# A nanobody against a Phytophthora RRM domain-containing protein

The starting design was a 124-residue nanobody modelled on an RRM domain-containing protein from Phytophthora, possibly just one domain of it.

Target: MLSTHVSVIGLHWKTDETRLREVFANYGTLEEADLVTPEYSSMHLWASLVYSTFDEALEATSEMNGQELDGRLLRVSIVDPPMEDDPAAN

Starting design: DVQLVESGGGLVQPGGSLRLSCAYSGSTSGIDFMDWYRQAPGKERELVAGILLRSTNYADSTNYADSVKGRFTISRDSAKNTVYLQMNSLKPEDTAVYYCNALEVLFKTGRHYWGQGTQVTVSS

The predicted pose of the binder on its target:
């Protein structure tokens, strides 16, 4: 199965959702775009994106992985969709 | 499951230096960040320094609290599965329990793994 889910890691803490959508909508239709902040600090900001198609997710990853946004180099990758998972069970 | 063990804390005079170590083991392939946090008595736990693992651009992948920039340096030895915090020009306000943290990005959420902490005391 080809994933449409993309993680964007390494964002500058001032990068907001509007900025994120401006940049990543260039590669396709975003079904979802969420900023995620760690419980204890806003210094590690990342984004969870869902594109309409695999080709769009692949394009975004190919174009943006290793590129700067707001002075920070990004790590952009296709990821598997979250699956029901219980780490404590195994 | 990820295990983190800190070491290197202790008592040091103002202006001195310490190097903290955090050895990580277990199911570490999914870990995206390794960070140092600290918590002083009566204060909130705060991120001191962080490093994005598997980045080829270490200078751009590190982050520091303003209060430690220029004095503290985070680094990693991937062969030893160890992250370091070099603390120079230490001040009494750096006194805290320092925690190693590993952060796994889980698409729309994150999972933290914590070490037990190591005490750093800066006092004459």
């Amino acid at each position: 199965m080809l994933s449409t889910h993309v993680s964007v890691i390494g964002l500058h803490w001032k990068t907001d959702e509007t900025r994120l959508r401006e940049v990543f909508a260039n590669y396709g239709t975003l079904e979802e775009a969420d900023l995620v902040t760690p419980e204890y600090s806003s210094m590690h900001l990342w984004a969870s994106l869902v594109y309409s198609t695999f080709d769009e997710a692949l394009e975004a990853t190919s174009e943006m992985n290793g590129q700067e946004l707001d002075g920070r180099l990004l790590r952009v990758s296709i990821v598997d969709p979250p699956m029901e998972d219980d780490p404590a069970a195994n | 499951d990820v295990q983190l063990v800190e070491s290197g804390g202790g008592l040091v005079q103002p202006g001195g230096s310490l190097r903290l170590s955090c050895a990580y083991s277990g199911s570490t392939s999914g870990i995206d960040f390794m960070d140092w946090y600290r918590q002083a008595p009566g204060k909130e736990r705060e991120l001191v320094a962080g490093i994005l693992l598997r980045s080829t651009n270490y200078a751009d992948s590190t982050n520091y609290a303003d209060s430690v920039k220029g004095r503290f340096t985070i680094s990693r030895d991937s062969a030893k599965n160890t992250v370091y915090l070099q603390m120079n020009s230490l001040k009494p306000e750096d006194t805290a329990v320092y925690y190693c943290n590993a952060l796994e990005v889980l698409f729309k959420t994150g999972r933290h793994y914590w070490g037990q902490g190591t005490q750093v005391t800066v006092s004459s």

Numbering is sequential along each chain, not by antibody convention. All structures and binding effects here were computed rather than measured.

The binder's CDR3 laid Phe107 against the target's strands and paired Lys108 with target Glu32 and Asp34. CDR1 reached target His44 and Arg75, CDR2 met Ile9 and Leu73, and the framework covered the target loop around Tyr40. Each round edited the best design so far, called the parent, which was replaced only where stated.

## Round 1: F33L/L103A/F107Y

Binder Phe33 had touched target Ile9 and His44, Leu103 target Pro38, and Phe107 a target patch including His5, Val50 and Val79. The variant scored below the parent. No reliable pose emerged to show which edit mattered.

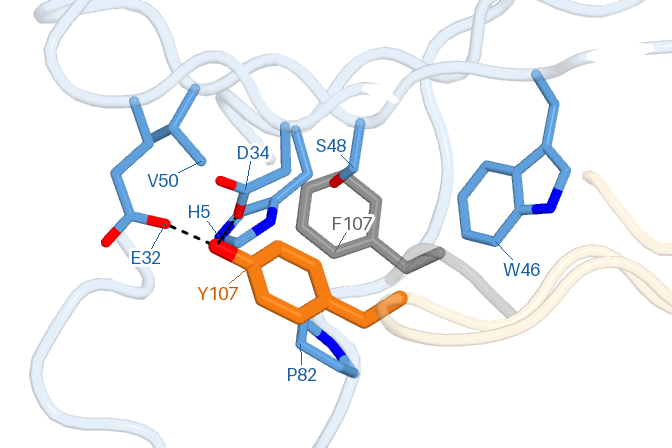
F107Y near target His5, Trp46 and Val50, with the old side chain gray, the new orange and the target blue. Throughout, dashed lines are the polar contacts of just the one model drawn; some don't hold up in repeat predictions, and the text doesn't count them.

## Round 2: H112V

His112 in CDR3 had only grazed target Pro38, Glu39 and Tyr40. Predicted binding was about unchanged. The pose shifted, valine brushed target Trp46, and binder Phe107 lost its backbone hydrogen bond. The histidine probably contributed little here.

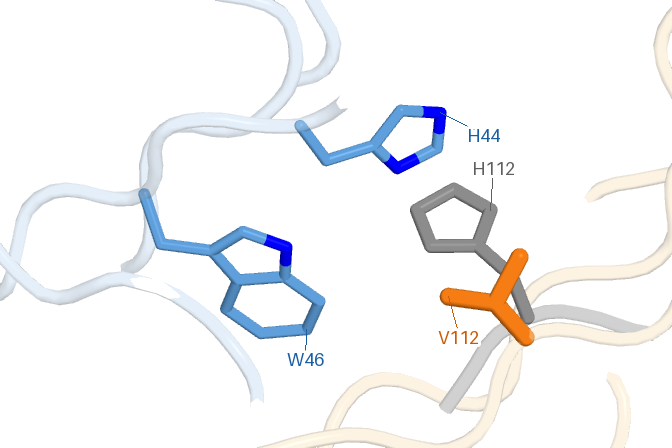
H112V near target His44 and Trp46, with the old binder laid onto the new pose.

## Round 3: F107M

The ring of binder Phe107 had rested against target His5, Ser48 to Val50, Val79 and Pro82. With methionine, the design was predicted to bind worse. It could not be placed confidently, but a flexible chain may cover this patch less well than a ring.

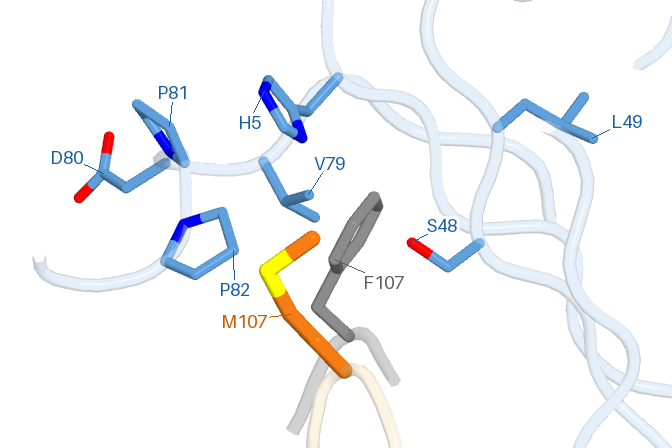
F107M beside target His5, Ser48, Val79 and Pro82.

## Round 4: L52E/L53I/F107W

In CDR2, Leu52 had contacted target Ile9 and Leu53 had skimmed target Arg75, while binder Phe107 occupied its patch. The variant scored far above the parent and replaced it.

Glu52 formed a salt bridge with target Arg75, whereas Ile53 made no steady contact. Trp107 covered the same patch plus target Val6, and its backbone hydrogen-bonded to target Ser48. Charge pairing and a broader ring plausibly helped, though neither was tested alone.

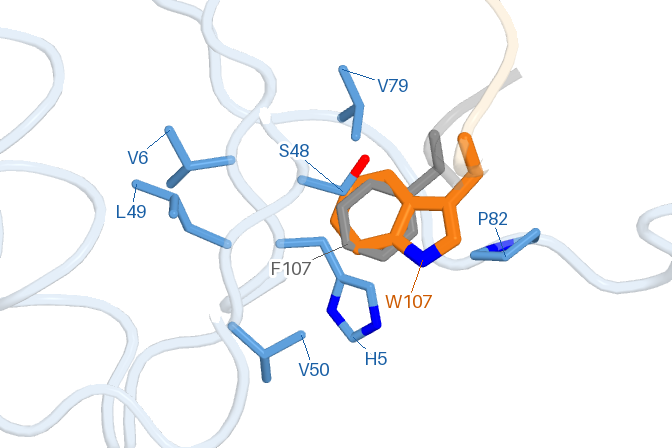
F107W among target His5, Val6, Ser48 and Val50.

## Round 5: V105I

Val105 in CDR3 had sat against target Ile9 and Trp46. Isoleucine was expected to make a weaker binder. It kept both partners, so the contacts do not explain the drop; space may be tight.

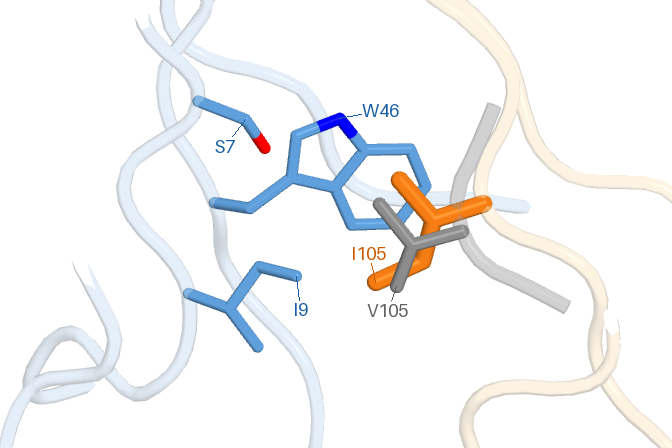
V105I beside target Ser7, Ile9 and Trp46.

## Round 6: R54G/V105P/W107F

Binder Arg54 had lain against the like-charged target Arg75, Val105 against target Ile9 and Trp46, and Trp107 on the Val50 patch. The combination was predicted to bind more weakly. Gly54 barely reached Arg75 and Pro105 kept valine's partners, while Phe107 lost target Val6 and the Ser48 bond. The smaller ring or proline's rigidity may have outweighed any relief from repulsion.

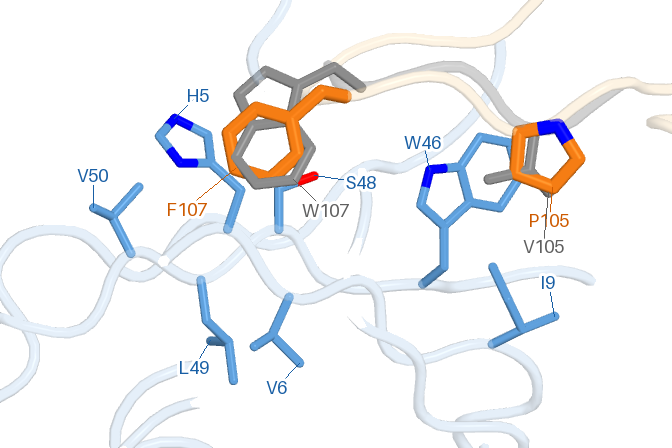
W107F and V105P near target Val6, Ile9, Trp46 and Ser48.

## Round 7: D35S/Y58D/L103Y

Binder Asp35 had hydrogen-bonded to target His44, Tyr58 had met target Gly66 and Leu73, and Leu103 target Pro38, His44 and Trp46. This design scored far below the parent. Ser35 and Asp58 held no steady contacts, although Tyr103 hydrogen-bonded to Trp46. Losing two footholds together probably cost more than that bond returned.

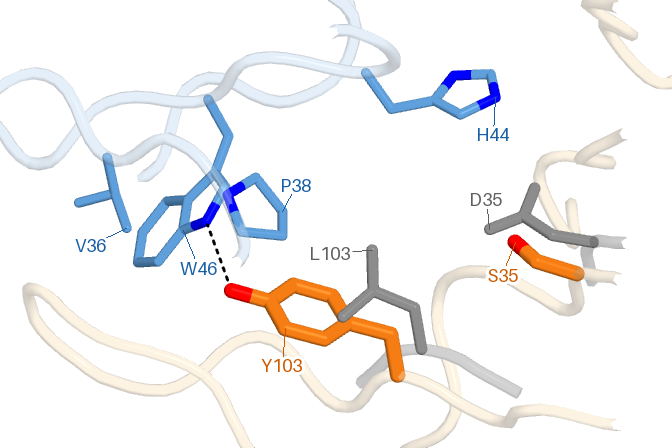
L103Y and D35S near target Pro38, His44 and Trp46.

## Round 8: R54G/Y58I/T109S

Binder Arg54 had crowded target Arg75, Tyr58 had hydrogen-bonded to the backbone of target Gly66, and Thr109 had grazed target Val36 and Trp46. Predicted to bind better, the variant became the parent.

Ile58 lay against target Gly66, Leu73 and Arg75, while Gly54 and Ser109 made only glancing contact. Binder Glu52 gained a salt bridge to target Arg72, and Ile53 a backbone hydrogen bond to Arg75. Removing a positive charge likely let CDR2 settle beside these arginines.

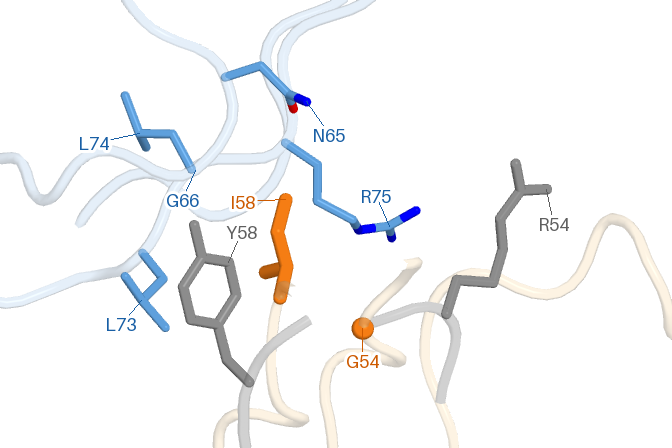
Y58I and R54G beside target Gly66, Leu73 and Arg75.

## Round 9: K108T

Lys108 in CDR3 had formed salt bridges with target Glu32 and Asp34. The edited design was predicted to bind worse. Threonine only brushed target Asp34, Val36 and Ser48, suggesting that this acidic site favors a long, positive side chain.

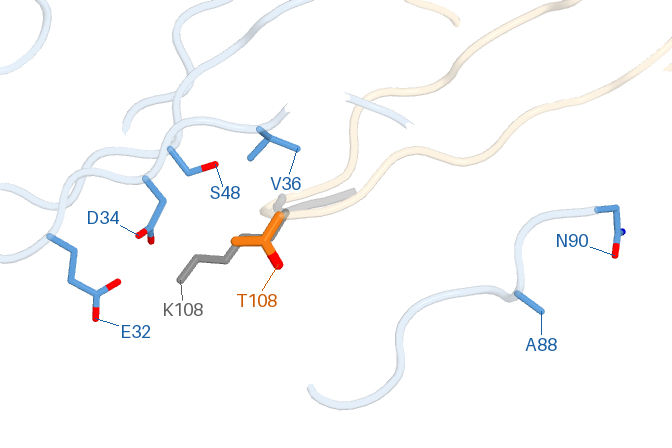
K108T near target Glu32, Asp34 and Val36.

## Round 10: I58Y/E104Q/W107F

Binder Ile58 had touched target Gly66, Leu73 and Arg75, Glu104 had no steady partner, and Trp107 covered its patch. The result scored below the parent. Tyr58 kept only Gly66, Gln104 stayed unengaged, and the backbone bond from 107 moved from target Ser48 to Trp46. Poorer CDR2 packing or the smaller ring could be responsible.

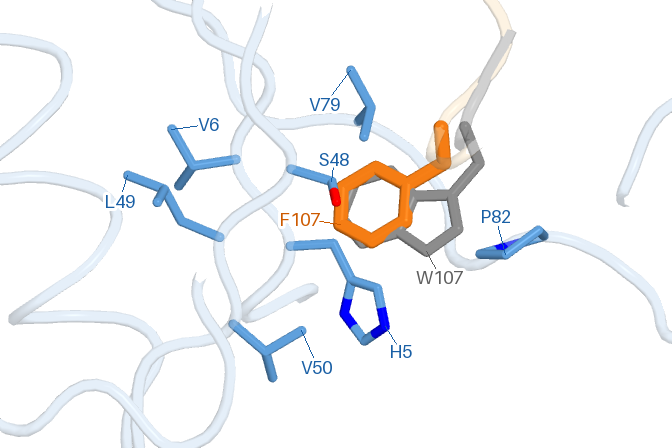
W107F among target His5, Ser48, Val50 and Val79.

## Round 11: D35Y/I58F/A59T

Binder Asp35 had engaged target His44, while Ile58 and, faintly, Ala59 met target Leu73. A weaker binder was expected from this set. Tyr35 hydrogen-bonded to target Ser42 and His44, but Phe58 and Thr59 found no steady contact. CDR2 also lost bonds to target Arg72 and Arg75, perhaps displaced by the added bulk.

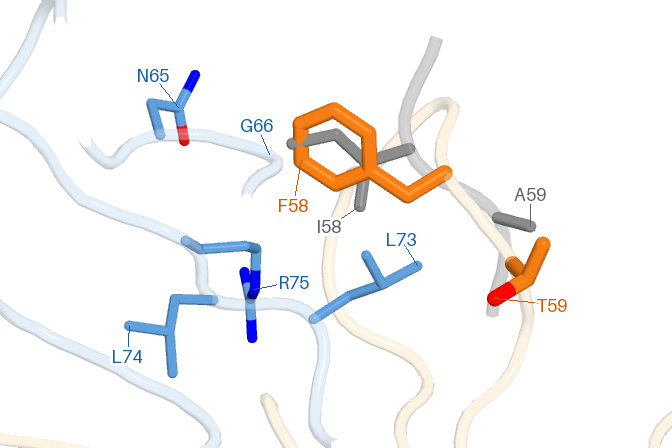
I58F and A59T near target Gly66, Leu73 and Arg75.

## Round 12: F33A/L103I/V105L

Binder Phe33, Leu103 and Val105 had clustered around target Trp46. The variant was predicted to bind more weakly. All three positions still touched Trp46, but Ala33 lost target Ile9, Ile103 lost target His44, and CDR3 shed backbone hydrogen bonds. Reshaping this hydrophobic cluster may have unseated the loop.

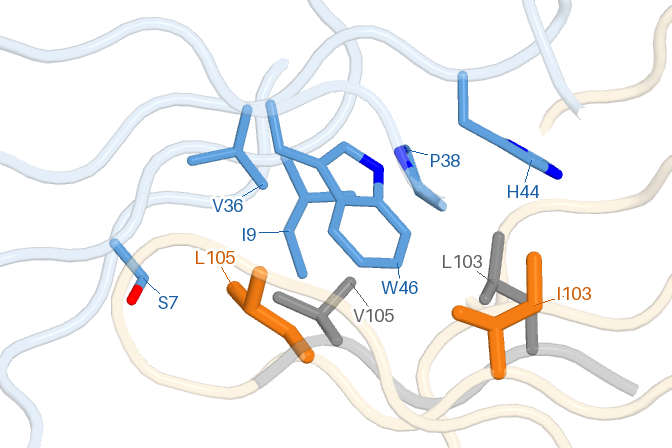
L103I and V105L near target Ile9, Pro38, His44 and Trp46.

## Round 13: E52D/A59S/L103F

Binder Glu52 had bridged target Arg72 and Arg75, Ala59 had skimmed target Leu73, and Leu103 had touched target Pro38, His44 and Trp46. The design was predicted to bind far worse. Asp52 reached only Arg75, Ser59 remained peripheral, and Phe103 lost His44. Aspartate may be too short to reach Arg72, though the larger ring at 103 could also have hurt.

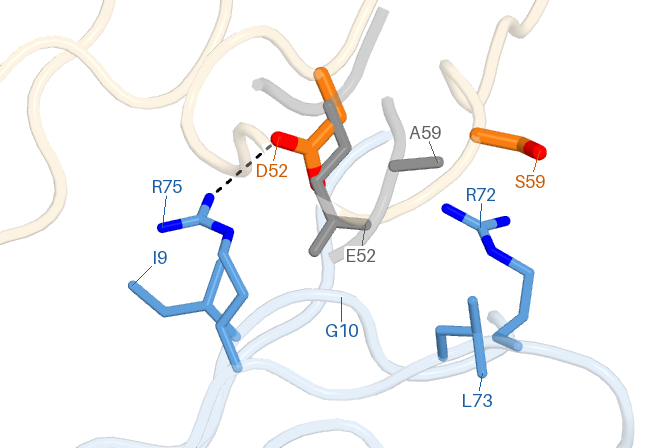
E52D and A59S beside target Arg72, Leu73 and Arg75.

## Round 14: S109T

Ser109 in CDR3 had lightly touched target Val36, Trp46 and Ala88. Restoring threonine scored about level with the parent. Thr109 rested on Ala88 without evident benefit, so the gain in round 8 probably came from its CDR2 edits.

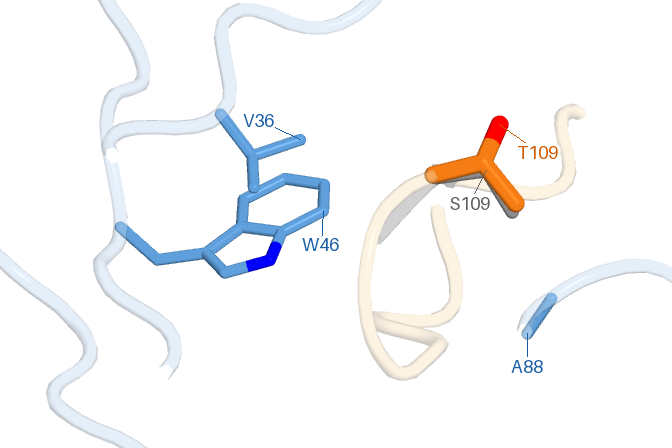
S109T near target Val36, Trp46 and Ala88.

## Round 15: D32G/S55P/V105P

Binder Asp32 had paired with target Arg75, which Ser55 grazed, and Val105 had met target Ile9 and Trp46. This variant was expected to be a much weaker binder. Its pose was too uncertain to interpret, though the lost charge and two backbone-constraining prolines are plausible causes.

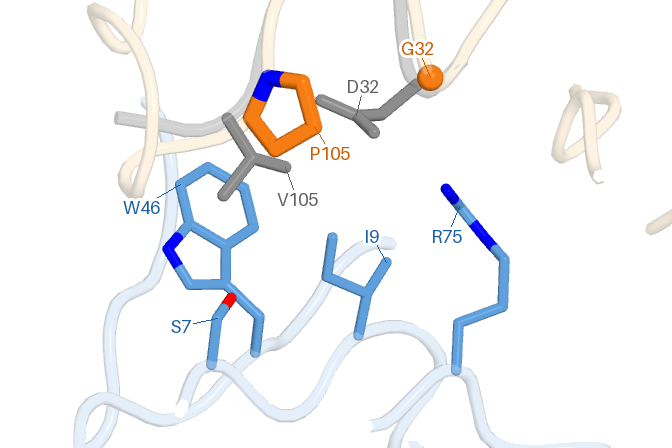
V105P and D32G near target Ile9, Trp46 and Arg75, with the variant laid onto the parent's pose.

## Round 16: D35S

Asp35 in CDR1 had both hydrogen-bonded to and leaned on target His44. Serine scored below the parent. It kept the bond but lost the packing, and binder Leu106 lost its backbone bond to target Trp46. A hydrogen bond alone seemed insufficient here.

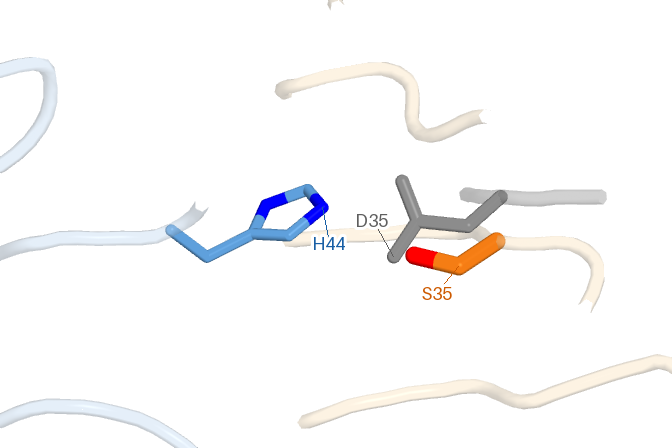
D35S beside target His44.

## Round 17: E52F/I58Y/W107F

Binder Glu52 had paired with target Arg72 and Arg75, Ile58 had also met Arg75, and Trp107 had bonded to target Ser48. The variant was predicted to bind far more weakly. Phe52 lay against target Ile9, Gly10 and Arg75, Tyr58 hydrogen-bonded to target Asn65, and Phe107 lost the backbone bond. Nonpolar contact probably could not replace the salt bridges.

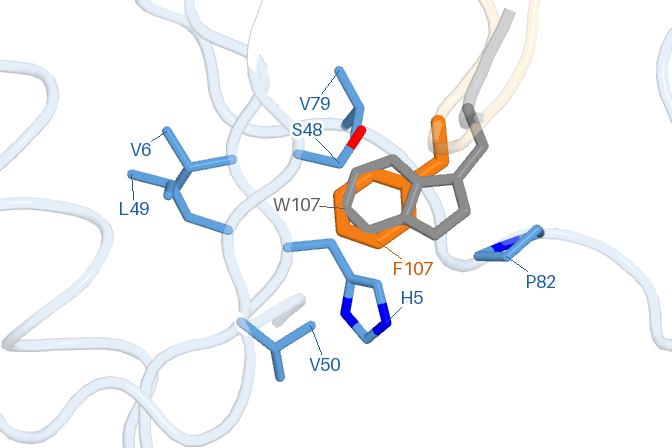
W107F against target His5, Ser48, Val50 and Pro82.

## Round 18: L106Y

Leu106 in CDR3 had touched target Ala88 and made a backbone hydrogen bond to target Trp46. The tyrosine variant was predicted to bind more tightly and became the parent.

Tyr106 spread across target Pro82, Asp86 and Ala88 and hydrogen-bonded to Asp86. A ring with a polar tip likely suits this C-terminal stretch, and the gain came even though binder Glu52 lost its bridge to target Arg75.

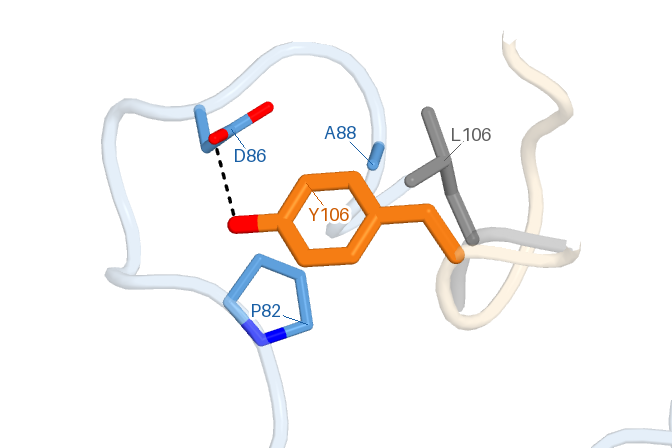
L106Y beside target Pro82, Asp86 and Ala88.

## Round 19: E52N/L103I/W107F

Binder Glu52 had paired with target Arg72, Leu103 had touched target Pro38, and Trp107 had covered the Val50 patch. The set scored far below the parent. Asn52 made only faint contacts, Ile103 moved to target Trp46, and Phe107 lost target His5, Ser48 and Val50. The missing charge and reduced strand coverage probably both contributed.

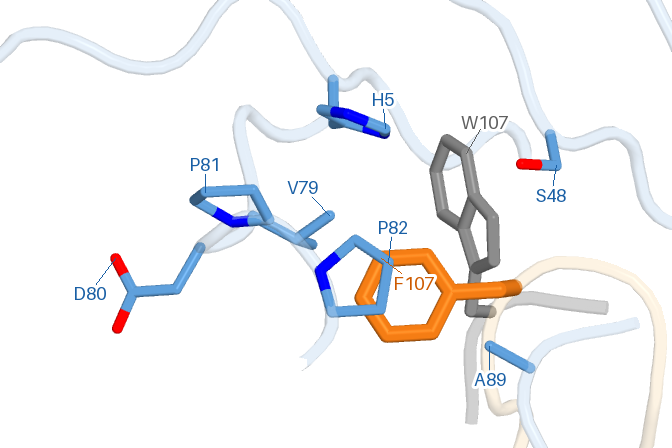
W107F near target His5, Ser48, Val79 and Pro82.

## The final design: L52E/L53I/R54G/Y58I/L106Y/F107W/T109S

The best design came from round 18 and also carried the edits of rounds 4 and 8. It was predicted to bind far better than the start, with a confidently modelled interface.

Final sequence: DVQLVESGGGLVQPGGSLRLSCAYSGSTSGIDFMDWYRQAPGKERELVAGIEIGSTNIADSTNYADSVKGRFTISRDSAKNTVYLQMNSLKPEDTAVYYCNALEVYWKSGRHYWGQGTQVTVSS

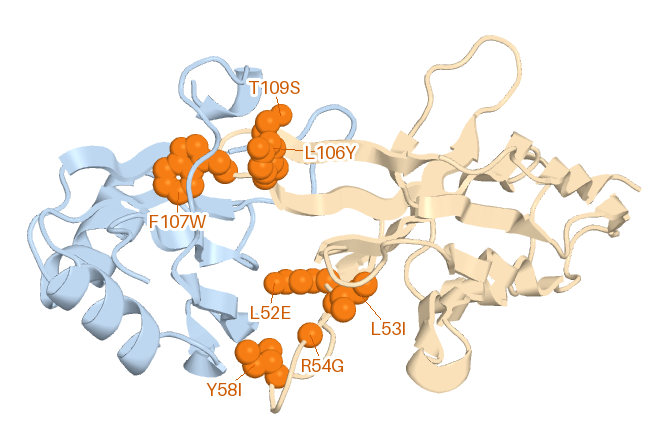
The final complex, with the target pale blue, the binder pale orange and side chains that differ from the start as orange spheres.

## What this target wants from a binder

In CDR3, the predictions favored tryptophan at 107 across the target's strands, tyrosine at 106 against target Pro82 and Asp86, and lysine at 108 beside target Glu32 and Asp34. Compact valine suited 105, while 109 accepted serine or threonine. Single edits supported these choices except Trp107, which always changed alongside other residues.

In CDR2, they favored glutamate at 52 and no positive charge at 54, near target Arg72 and Arg75, with isoleucine at 58. These preferences came from combined edits, as did the case for keeping acidic Asp32 and hydrophobic Phe33 and Leu103 in the binder. Aspartate at 35 was preferred over serine against target His44.

The predictions argued against shrinking 107, placing a larger residue or proline at 105, shortening or neutralizing 52, and removing the charge at 35 or 108.